A minibinder for a Streptomyces NTP pyrophosphohydrolase

The target is a Streptomyces protein, or possibly one domain of it, classed among the NTP pyrophosphohydrolases, a group that includes oxidative damage repair enzymes. Its site comprises an extended N-terminal strand, the loop that follows, and a neighbouring surface of mixed hydrophobic and polar side chains.

Target sequence: MTTIAARPQVIAGFGHLAPPRLCMDWPWCESDPVPGGLPVTQCWGWLFVPDGRCLVLIDTRRRLPMLPGGTVETQDIDPTQTLYREAHEEAHLAVGPTHYLGYLHDTNSGSYAGIDACARVRMAGPISHIGPSTPDPASGITMLRFLATPHRVVELFGWGEQGHQQADAAIRAANGLWNYPIASSSTDVQQVPLEGLRP

Starting binder sequence, 84 residues: MKEKIDKEIFLKEFKEALKEIKKEVEKSGKPYLVIFRVDKEEDGKFVIEEEEYFFLEIEKKEDGKWEIKLGEEFKKFLKKVLEQ

Here is the predicted structure of the unmutated complex.
């Protein structure tokens, strides 16, 4: 009987990284509406399954952890539509009605469309469906999907005290709006299978 | 007849990979989520045959003991390798 050699190839280790773009040193403006005249350039979501864990993405090519979300595009009616579109495109999620949590006030966004300042919005939302992942034929698998408690996500990805503040706001919203638990009965990190998962 | 993975080689390679990861955990002092795939040898080279990713969590506890939690898909993979 023939045997073959096999070895692990580490792609990424996340425990102490440079701050991800989602948790840079921009002020977190919790619950405040975005001021008039401050353009909203991005929307990202703490998106929950009923057990109190949220979904995060790992971009395997850039080796970056991220929430579902992204840059507002011209076809988006509002930033909530950005979140719905990005969650579907990148994570294959169907998301129910979302709840506004606040924004990051980005005062050095000259690299984004030549504007001086912008808001990077955060929402919470319930996941109603996690569908199959399909690789891009040109680039292959780019996003891995994981479920973890919000505070575990912050710890593993190094999102700091501000990350914990966002996580707390998201947990309170999920508990108050959808009756999801404040503390999940499981703290385990779970990779979402390629075929999806019933939340 | 399916090809079998040489479990002694795999476990040796995995142990060596863990040694390097532990150095990083000790340096940072923080728990890690480690993402990896398993590359198989083909014609004398290790190649990417499947885009199946595995993970583990690793942390050095305050009492100095290592805690390693294997992801569920990796547990299934190991079970297949050990029972083949």
């Amino acid at each position: 009987m023939t045997t073959i050699a096999a070895r692990p190839q580490v792609i990424a280790g996340f425990g102490h990284l440079a701050p991800p773009r989602l948790c840079m040193d921009w002020p977190w403006c919790e619950s405040d509406p975005v001021p008039g005249g401050l353009p909203v350039t991005q929307c990202w979501g703490w998106l929950f399954v009923p057990d109190g864990r949220c979904l995060v993405l790992i971009d395997t090519r850039r080796r970056l952890p991220m929430l579902p979300g992204g840059t507002v595009e011209t076809q988006d009616i509002d930033p909530t539509q950005t979140l719905y579109r990005e969650a579907h495109e990148e994570a294959h999620l169907a998301v129910g009605p979302t709840h506004y949590l606040g924004y990051l006030h980005d005062t050095n966004s000259g690299s984004y469309a030549g504007i001086d300042a912008c808001a990077r919005v955060r929402m919470a939302g319930p996941i109603s469906h996690i569908g199959p992942s399909t690789p891009d034929p040109a680039s292959g698998i780019t996003m891995l999907r994981f479920l973890a408690t919000p505070h575990r996500v912050v710890e593993l990805f190094g999102w700091g005290e501000q990350g914990h503040q966002q996580a707390d706001a998201a947990i309170r919203a999920a508990n108050g709006l959808w009756n999801y638990p404040i503390a999940s009965s499981s703290t385990d990190v779970q990779q979402v299978p390629l075929e999806g998962l019933r939340p | 007849m399916k090809e079998k993975i040489d479990k002694e080689i795999f476990l040796k390679e995995f142990k060596e990979a863990l040694k390097e990861i532990k150095k990083e955990v000790e340096k940072s002092g923080k728990p890690y989520l480690v993402i990896f795939r398993v590359d198989k040898e083909e014609d004398g080279k290790f190649v990417i045959e499947e885009e199946e990713y595995f993970f583990l969590e690793i942390e050095k506890k305050e009492d100095g003991k290592w805690e390693i939690k294997l992801g569920e898909e990796f547990k299934k993979f190991l079970k297949k390798v050990l029972e083949q």

The binder's first strand pairs with the target's N-terminal strand through backbone hydrogen bonds. Its first helix lies alongside, and its second strand reaches target Phe146 and Val189. All structures and binding effects described here are computed, and none is measured. Each step modifies the baseline, the best design up to that point.

With p.Lys30Arg and p.Phe55Trp, predicted binding is stronger. Binder Lys30 only rests against target Gly15, whereas arginine hydrogen bonds to the backbone of target Gly15 and Leu156. On the binder's second strand, tryptophan keeps phenylalanine's contacts with target Phe146, Val189 and Gln191 and adds a hydrogen bond to Gln191. Either substitution could be responsible, and both enter the baseline.

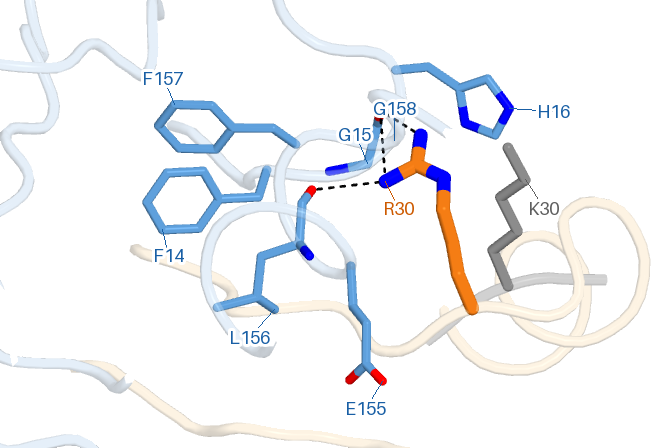
The p.Lys30Arg site, with the old side chain gray, the new one orange, and target residues including Gly15 and Leu156 blue. Throughout, dashed lines are the polar contacts of just the one model drawn; the text follows the consensus of the predictions, so the two can differ.

The substitution p.Glu57Ile is expected to help. This second-strand position gives up a salt bridge to target Arg152, keeps touching target Val189 and gains target Leu156. A branched hydrocarbon probably suits these nonpolar neighbours better than a carboxylate, which is costly to shield from water. Ile57 is carried forward.

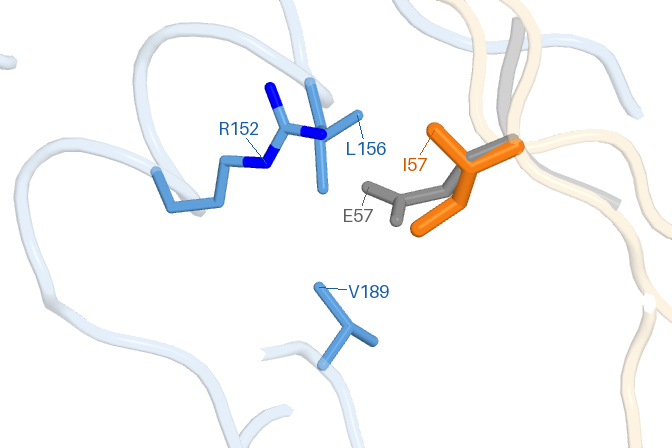
The p.Glu57Ile site with target Arg152, Leu156 and Val189.

Combining p.Val38Leu and p.Trp55Leu gives a much poorer predicted binder. Binder Leu38 meets target Pro8, which valine only grazes, but Leu55 keeps target Gln191 alone, and both it and binder Ile35 lose target Phe146. Uncovering that ring is a plausible cause, although the two substitutions are not separated. The baseline stands.

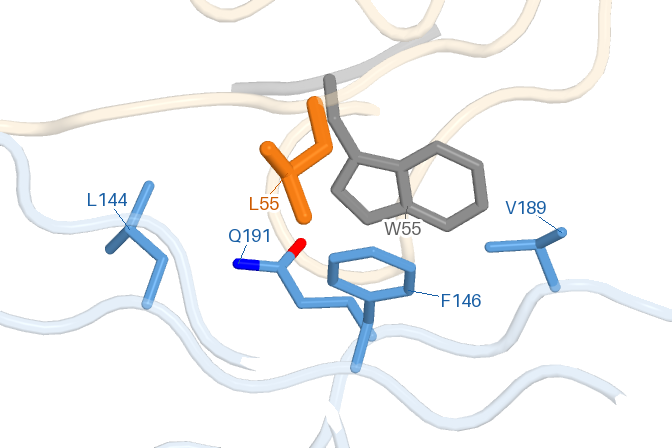
The p.Trp55Leu site with target Phe146, Val189 and Gln191.

Under p.Asp6Asn and p.Tyr53Glu, predicted affinity is lower. Binder residue 6 keeps its backbone hydrogen bond to target Ile4. The binder's loop residue Tyr53 spans target Ile11, Thr60 and Leu144; glutamate retains the first and hydrogen bonds to the second but loses the third. A charge may be a poor replacement for a ring on this largely nonpolar patch. Neither substitution is kept.

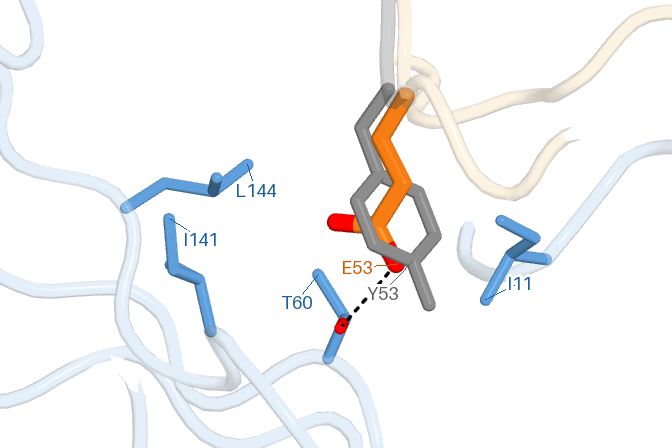
The p.Tyr53Glu site with target Ile11, Thr60 and Leu144.

The first-strand pair p.Tyr32Ile and p.Arg37Leu leaves predicted binding about unchanged. Binder Tyr32 lies along the target from Gly13 to His16, while isoleucine reaches only Gly13. Binder Leu37, like arginine, pairs with the backbone of target Gln9 and touches target Ile11. A new salt bridge from binder Asp39 to target Arg7 may offset the lost packing. The baseline stays as it is.

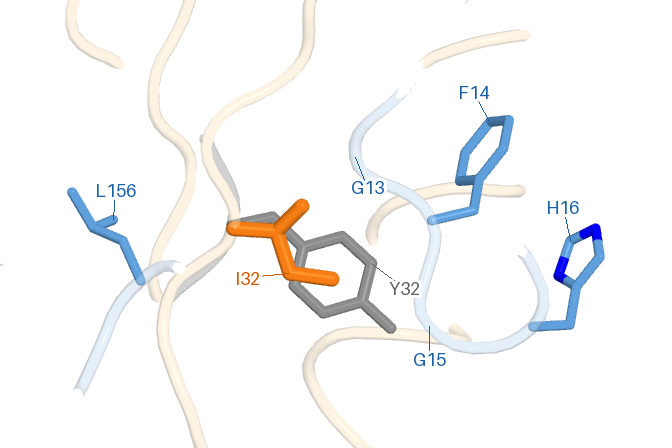
The p.Tyr32Ile site with target Gly13, Phe14, Gly15 and His16.

Together, p.Trp55Leu and p.Lys69Met are expected to hurt greatly. Binder Leu55 now touches target Phe146 and Gln191, but the indole's hydrogen bond is gone, and binder Ile35 again loses Phe146. On the binder's third strand, methionine trades lysine's contact with target Asp188 and hydrogen bond to the target Val189 backbone for packing against Val189. Both changes may contribute, and both are dropped.

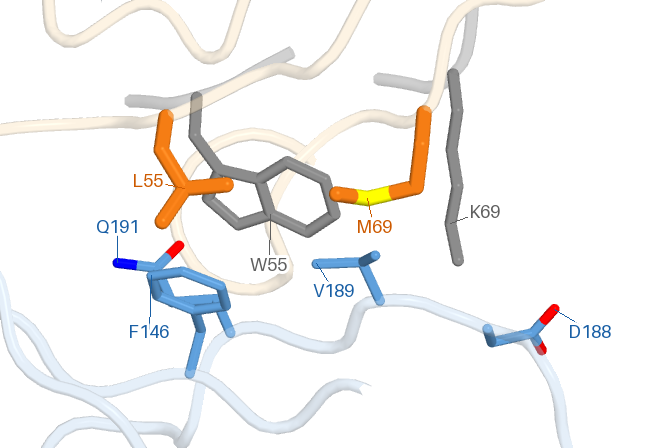
The p.Trp55Leu and p.Lys69Met sites with target Phe146, Asp188, Val189 and Gln191.

Introducing p.Ala17Met and p.Lys40Phe makes predicted affinity higher. From the binder's first helix, Ala17 scarcely reaches target Pro8, whereas methionine settles against both Pro8 and Val10. Binder Phe40 keeps lysine's contact with target Ile4 and adds target Ala6. Each puts more nonpolar surface over the paired target strand, which probably explains their joint benefit. Both join the baseline.

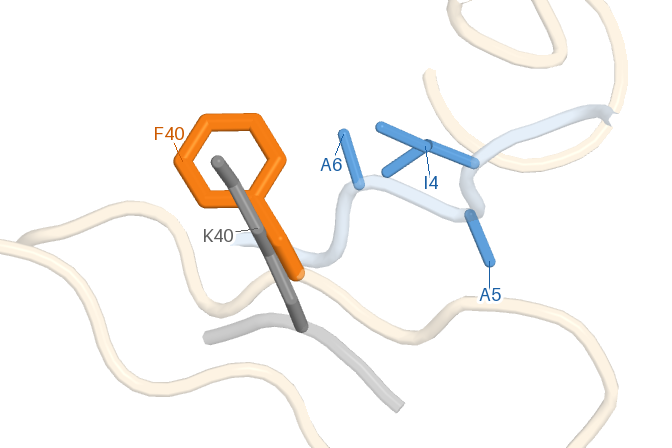
The p.Lys40Phe site with target Ile4, Ala5 and Ala6.

With p.Lys27Gly and p.Trp55Tyr, predicted binding is much weaker. Binder residue 27 is peripheral before and after, although glycine may destabilize its helix. Binder Tyr55 still meets target Phe146, Val189 and Gln191, and even hydrogen bonds to the Val189 backbone. These local contacts do not explain so large a loss. The pair is discarded.

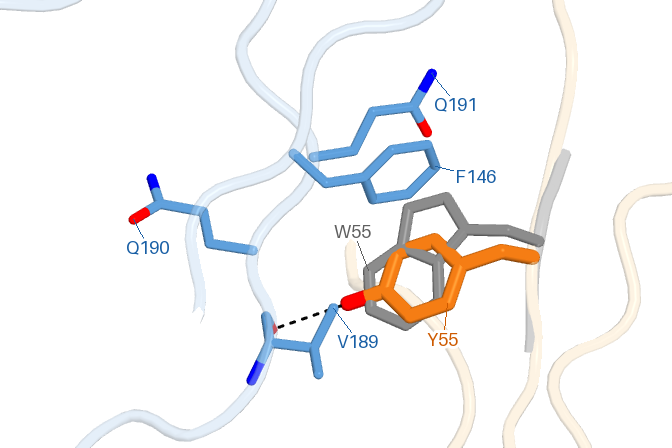
The p.Trp55Tyr site with target Phe146, Val189 and Gln191.

A step with p.Asp39Tyr and p.Asp43Val yields a poorer predicted binder. Binder Tyr39 preserves backbone pairing with target Arg7 and adds a hydrogen bond to target Gln9. Binder Val43 brushes target Thr3 from a loop position that otherwise has no steady contact. The cost may lie elsewhere, as binder Ser28 and Arg30 lose contacts with target Gly15. The baseline is retained.

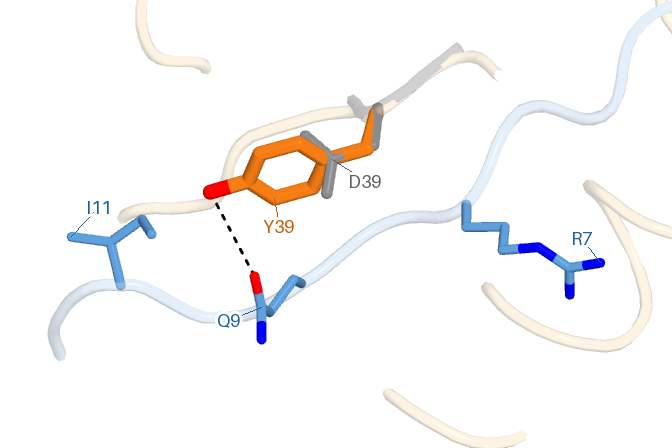
The p.Asp39Tyr site with target Arg7, Gln9 and Ile11.

On its own, p.Tyr32Ser lowers predicted affinity. Serine keeps a hydrogen bond to target His16 and adds one to the target Phe14 backbone, but the packing along target Gly13 to Gly15 disappears. Since isoleucine is tolerated here, albeit with a second substitution, the position may favor nonpolar bulk or a good strand former more than a ring as such. Tyr32 stays.

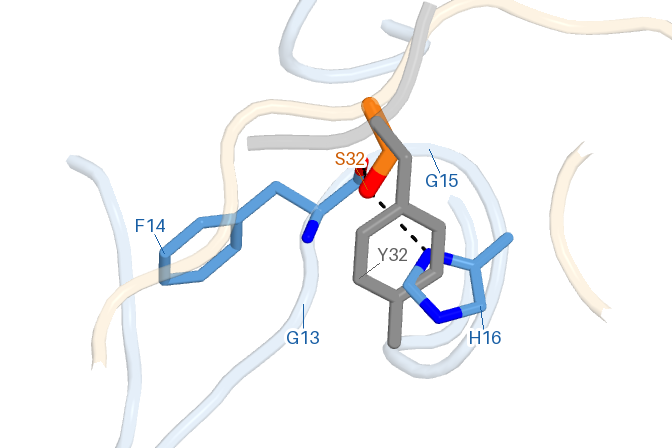
The p.Tyr32Ser site with target Gly13, Phe14, Gly15 and His16.

The substitution p.Phe40Tyr makes no appreciable difference to predicted binding. Either ring lies against target Ile4 and Ala6, and the added hydroxyl finds no hydrogen-bonding partner on the target, which suggests that it has little to contribute. The baseline keeps Phe40.

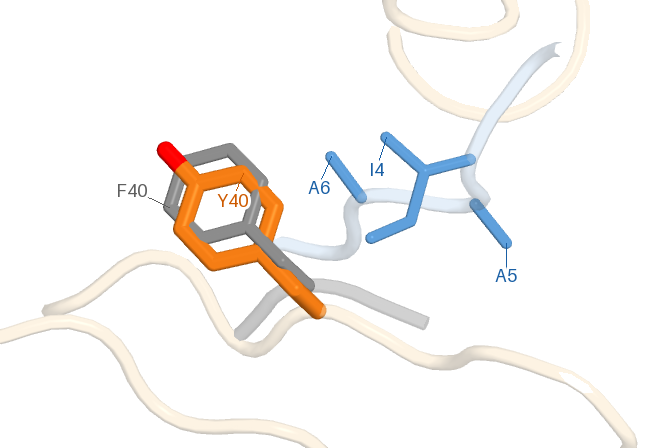
The p.Phe40Tyr site with target Ile4, Ala5 and Ala6.

With p.Trp55Gln alone, predicted affinity is far lower. Glutamine still touches target Phe146 but lets go of target Val189 and Gln191. This step isolates binder position 55, and suggests that the broad, rigid indole covers this surface in a way that a smaller, flexible amide cannot. Trp55 remains.

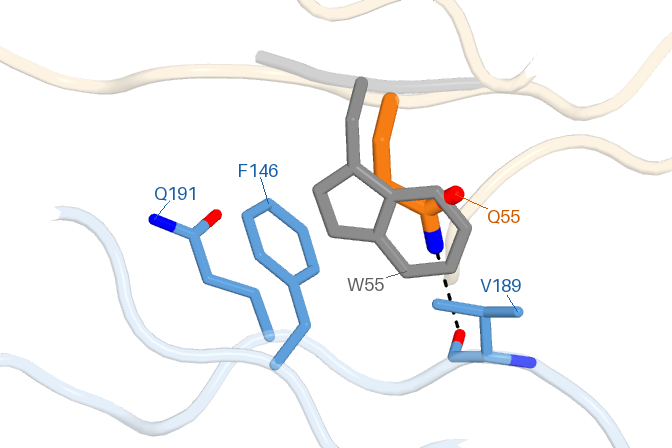
The p.Trp55Gln site with target Phe146, Val189 and Gln191.

Pairing p.Ser28Phe with p.Trp55Ala is expected to hurt severely. In the binder's first helix, residue 28 exchanges a hydrogen bond to the target Gly15 backbone for contact with target His16. Binder Ala55, like glutamine, retains only target Phe146, so the missing indole is probably much of the problem. Neither substitution is adopted.

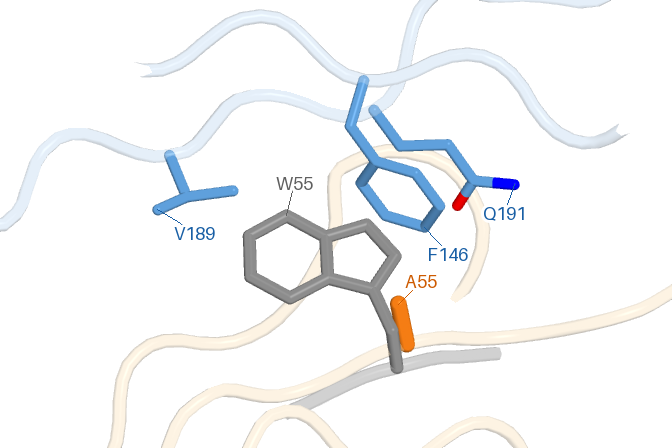
The p.Trp55Ala site with target Phe146, Val189 and Gln191.

The design carrying p.Lys4Met and p.Val34Trp is a far poorer predicted binder. Binder Met4 keeps backbone pairing with target Ile4, extends it to Thr2 and touches the target's Met1. Binder Trp34 contacts target Val10, as valine does, while binder Ser28 and Arg30 lose contacts with target Gly15. The large ring may crowd the strand and shift the adjoining loop, but its effect is not isolated. The baseline is unchanged.

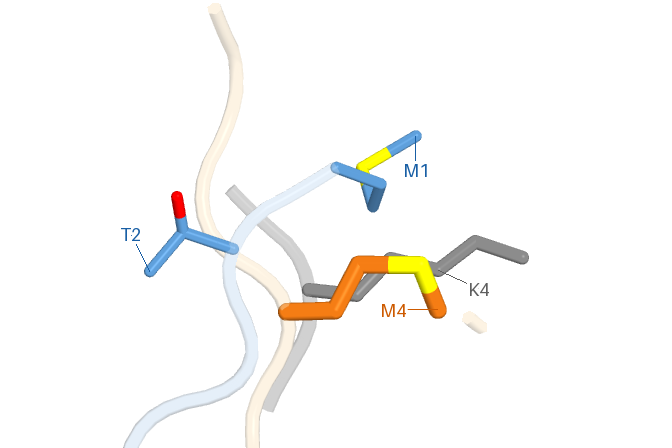
The p.Lys4Met site with target Met1 and Thr2.

After p.Asp39Thr and p.Tyr53Glu, predicted binding is much weaker. Binder Thr39 holds the backbone bond to target Arg7 but loses target Gln9. Binder Glu53 touches only target Ile11, giving up tyrosine's contacts with target Thr60 and Leu144. Glutamate here again accompanies a decline, which points to the value of the ring, though it is never tested alone. Both substitutions are set aside.

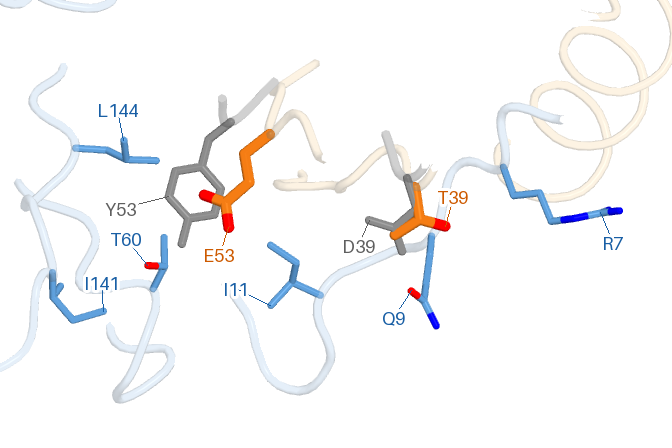
The p.Tyr53Glu and p.Asp39Thr sites with target Arg7, Gln9, Ile11, Thr60 and Leu144.

With p.Arg30Lys and p.Trp55Tyr, predicted affinity falls sharply. Binder Arg30 hydrogen bonds to the backbone of target His16, Glu155 and Leu156, whereas lysine merely leans on His16. Binder Tyr55 keeps target Phe146 and Gln191 but swaps packing against target Val189 for a hydrogen bond to its backbone. Losing either the guanidinium or the indole could matter, and the baseline keeps both.

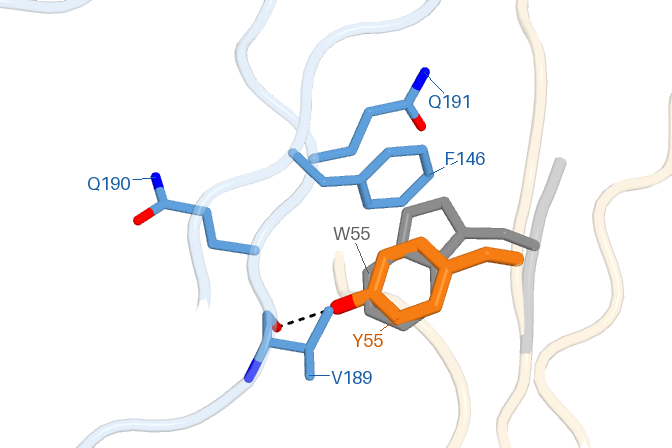
The p.Trp55Tyr site with target Phe146, Val189, Gln190 and Gln191.

The best design overall carries p.Ala17Met, p.Lys30Arg, p.Lys40Phe, p.Phe55Trp and p.Glu57Ile. It is a far better predicted binder than the starting design, and its interface is modelled with confidence.

Final binder sequence: MKEKIDKEIFLKEFKEMLKEIKKEVEKSGRPYLVIFRVDFEEDGKFVIEEEEYFWLIIEKKEDGKWEIKLGEEFKKFLKKVLEQ

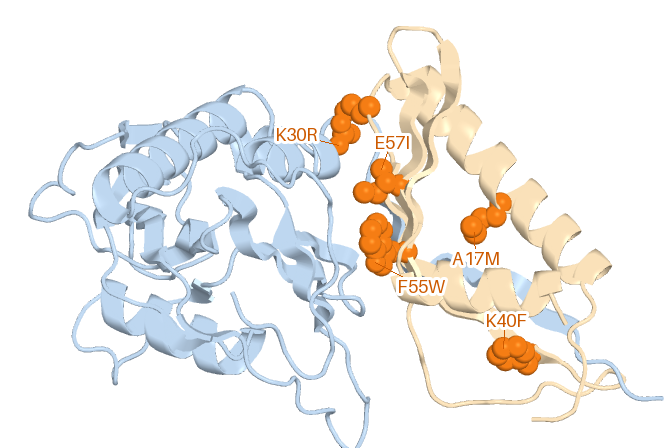
The whole final complex, with the target pale blue, the binder pale orange, and side chains that differ from the start as orange spheres.

The predictions favor a binder that pairs its backbone with the target's N-terminal strand, here through binder residues 33 to 41, and covers the adjacent side chains with nonpolar groups. Binder Met17 and Phe40 help as a pair, and tyrosine serves about equally at 40. The clearest preferences are for tryptophan at 55, across target Phe146, Val189 and Gln191, and for isoleucine over glutamate at 57, beside target Leu156. The favored binder also has a bulky residue at 32 and, on evidence from paired substitutions only, Tyr53 over target Ile11 and Leu144 and Arg30 linking separate stretches of target backbone.

The predictions argue against smaller side chains at binder position 55, serine at 32 and, less directly, glutamate at 53 and tryptophan at 34. On this target, an added hydrogen bond is not by itself expected to repay the loss of well-fitted nonpolar packing.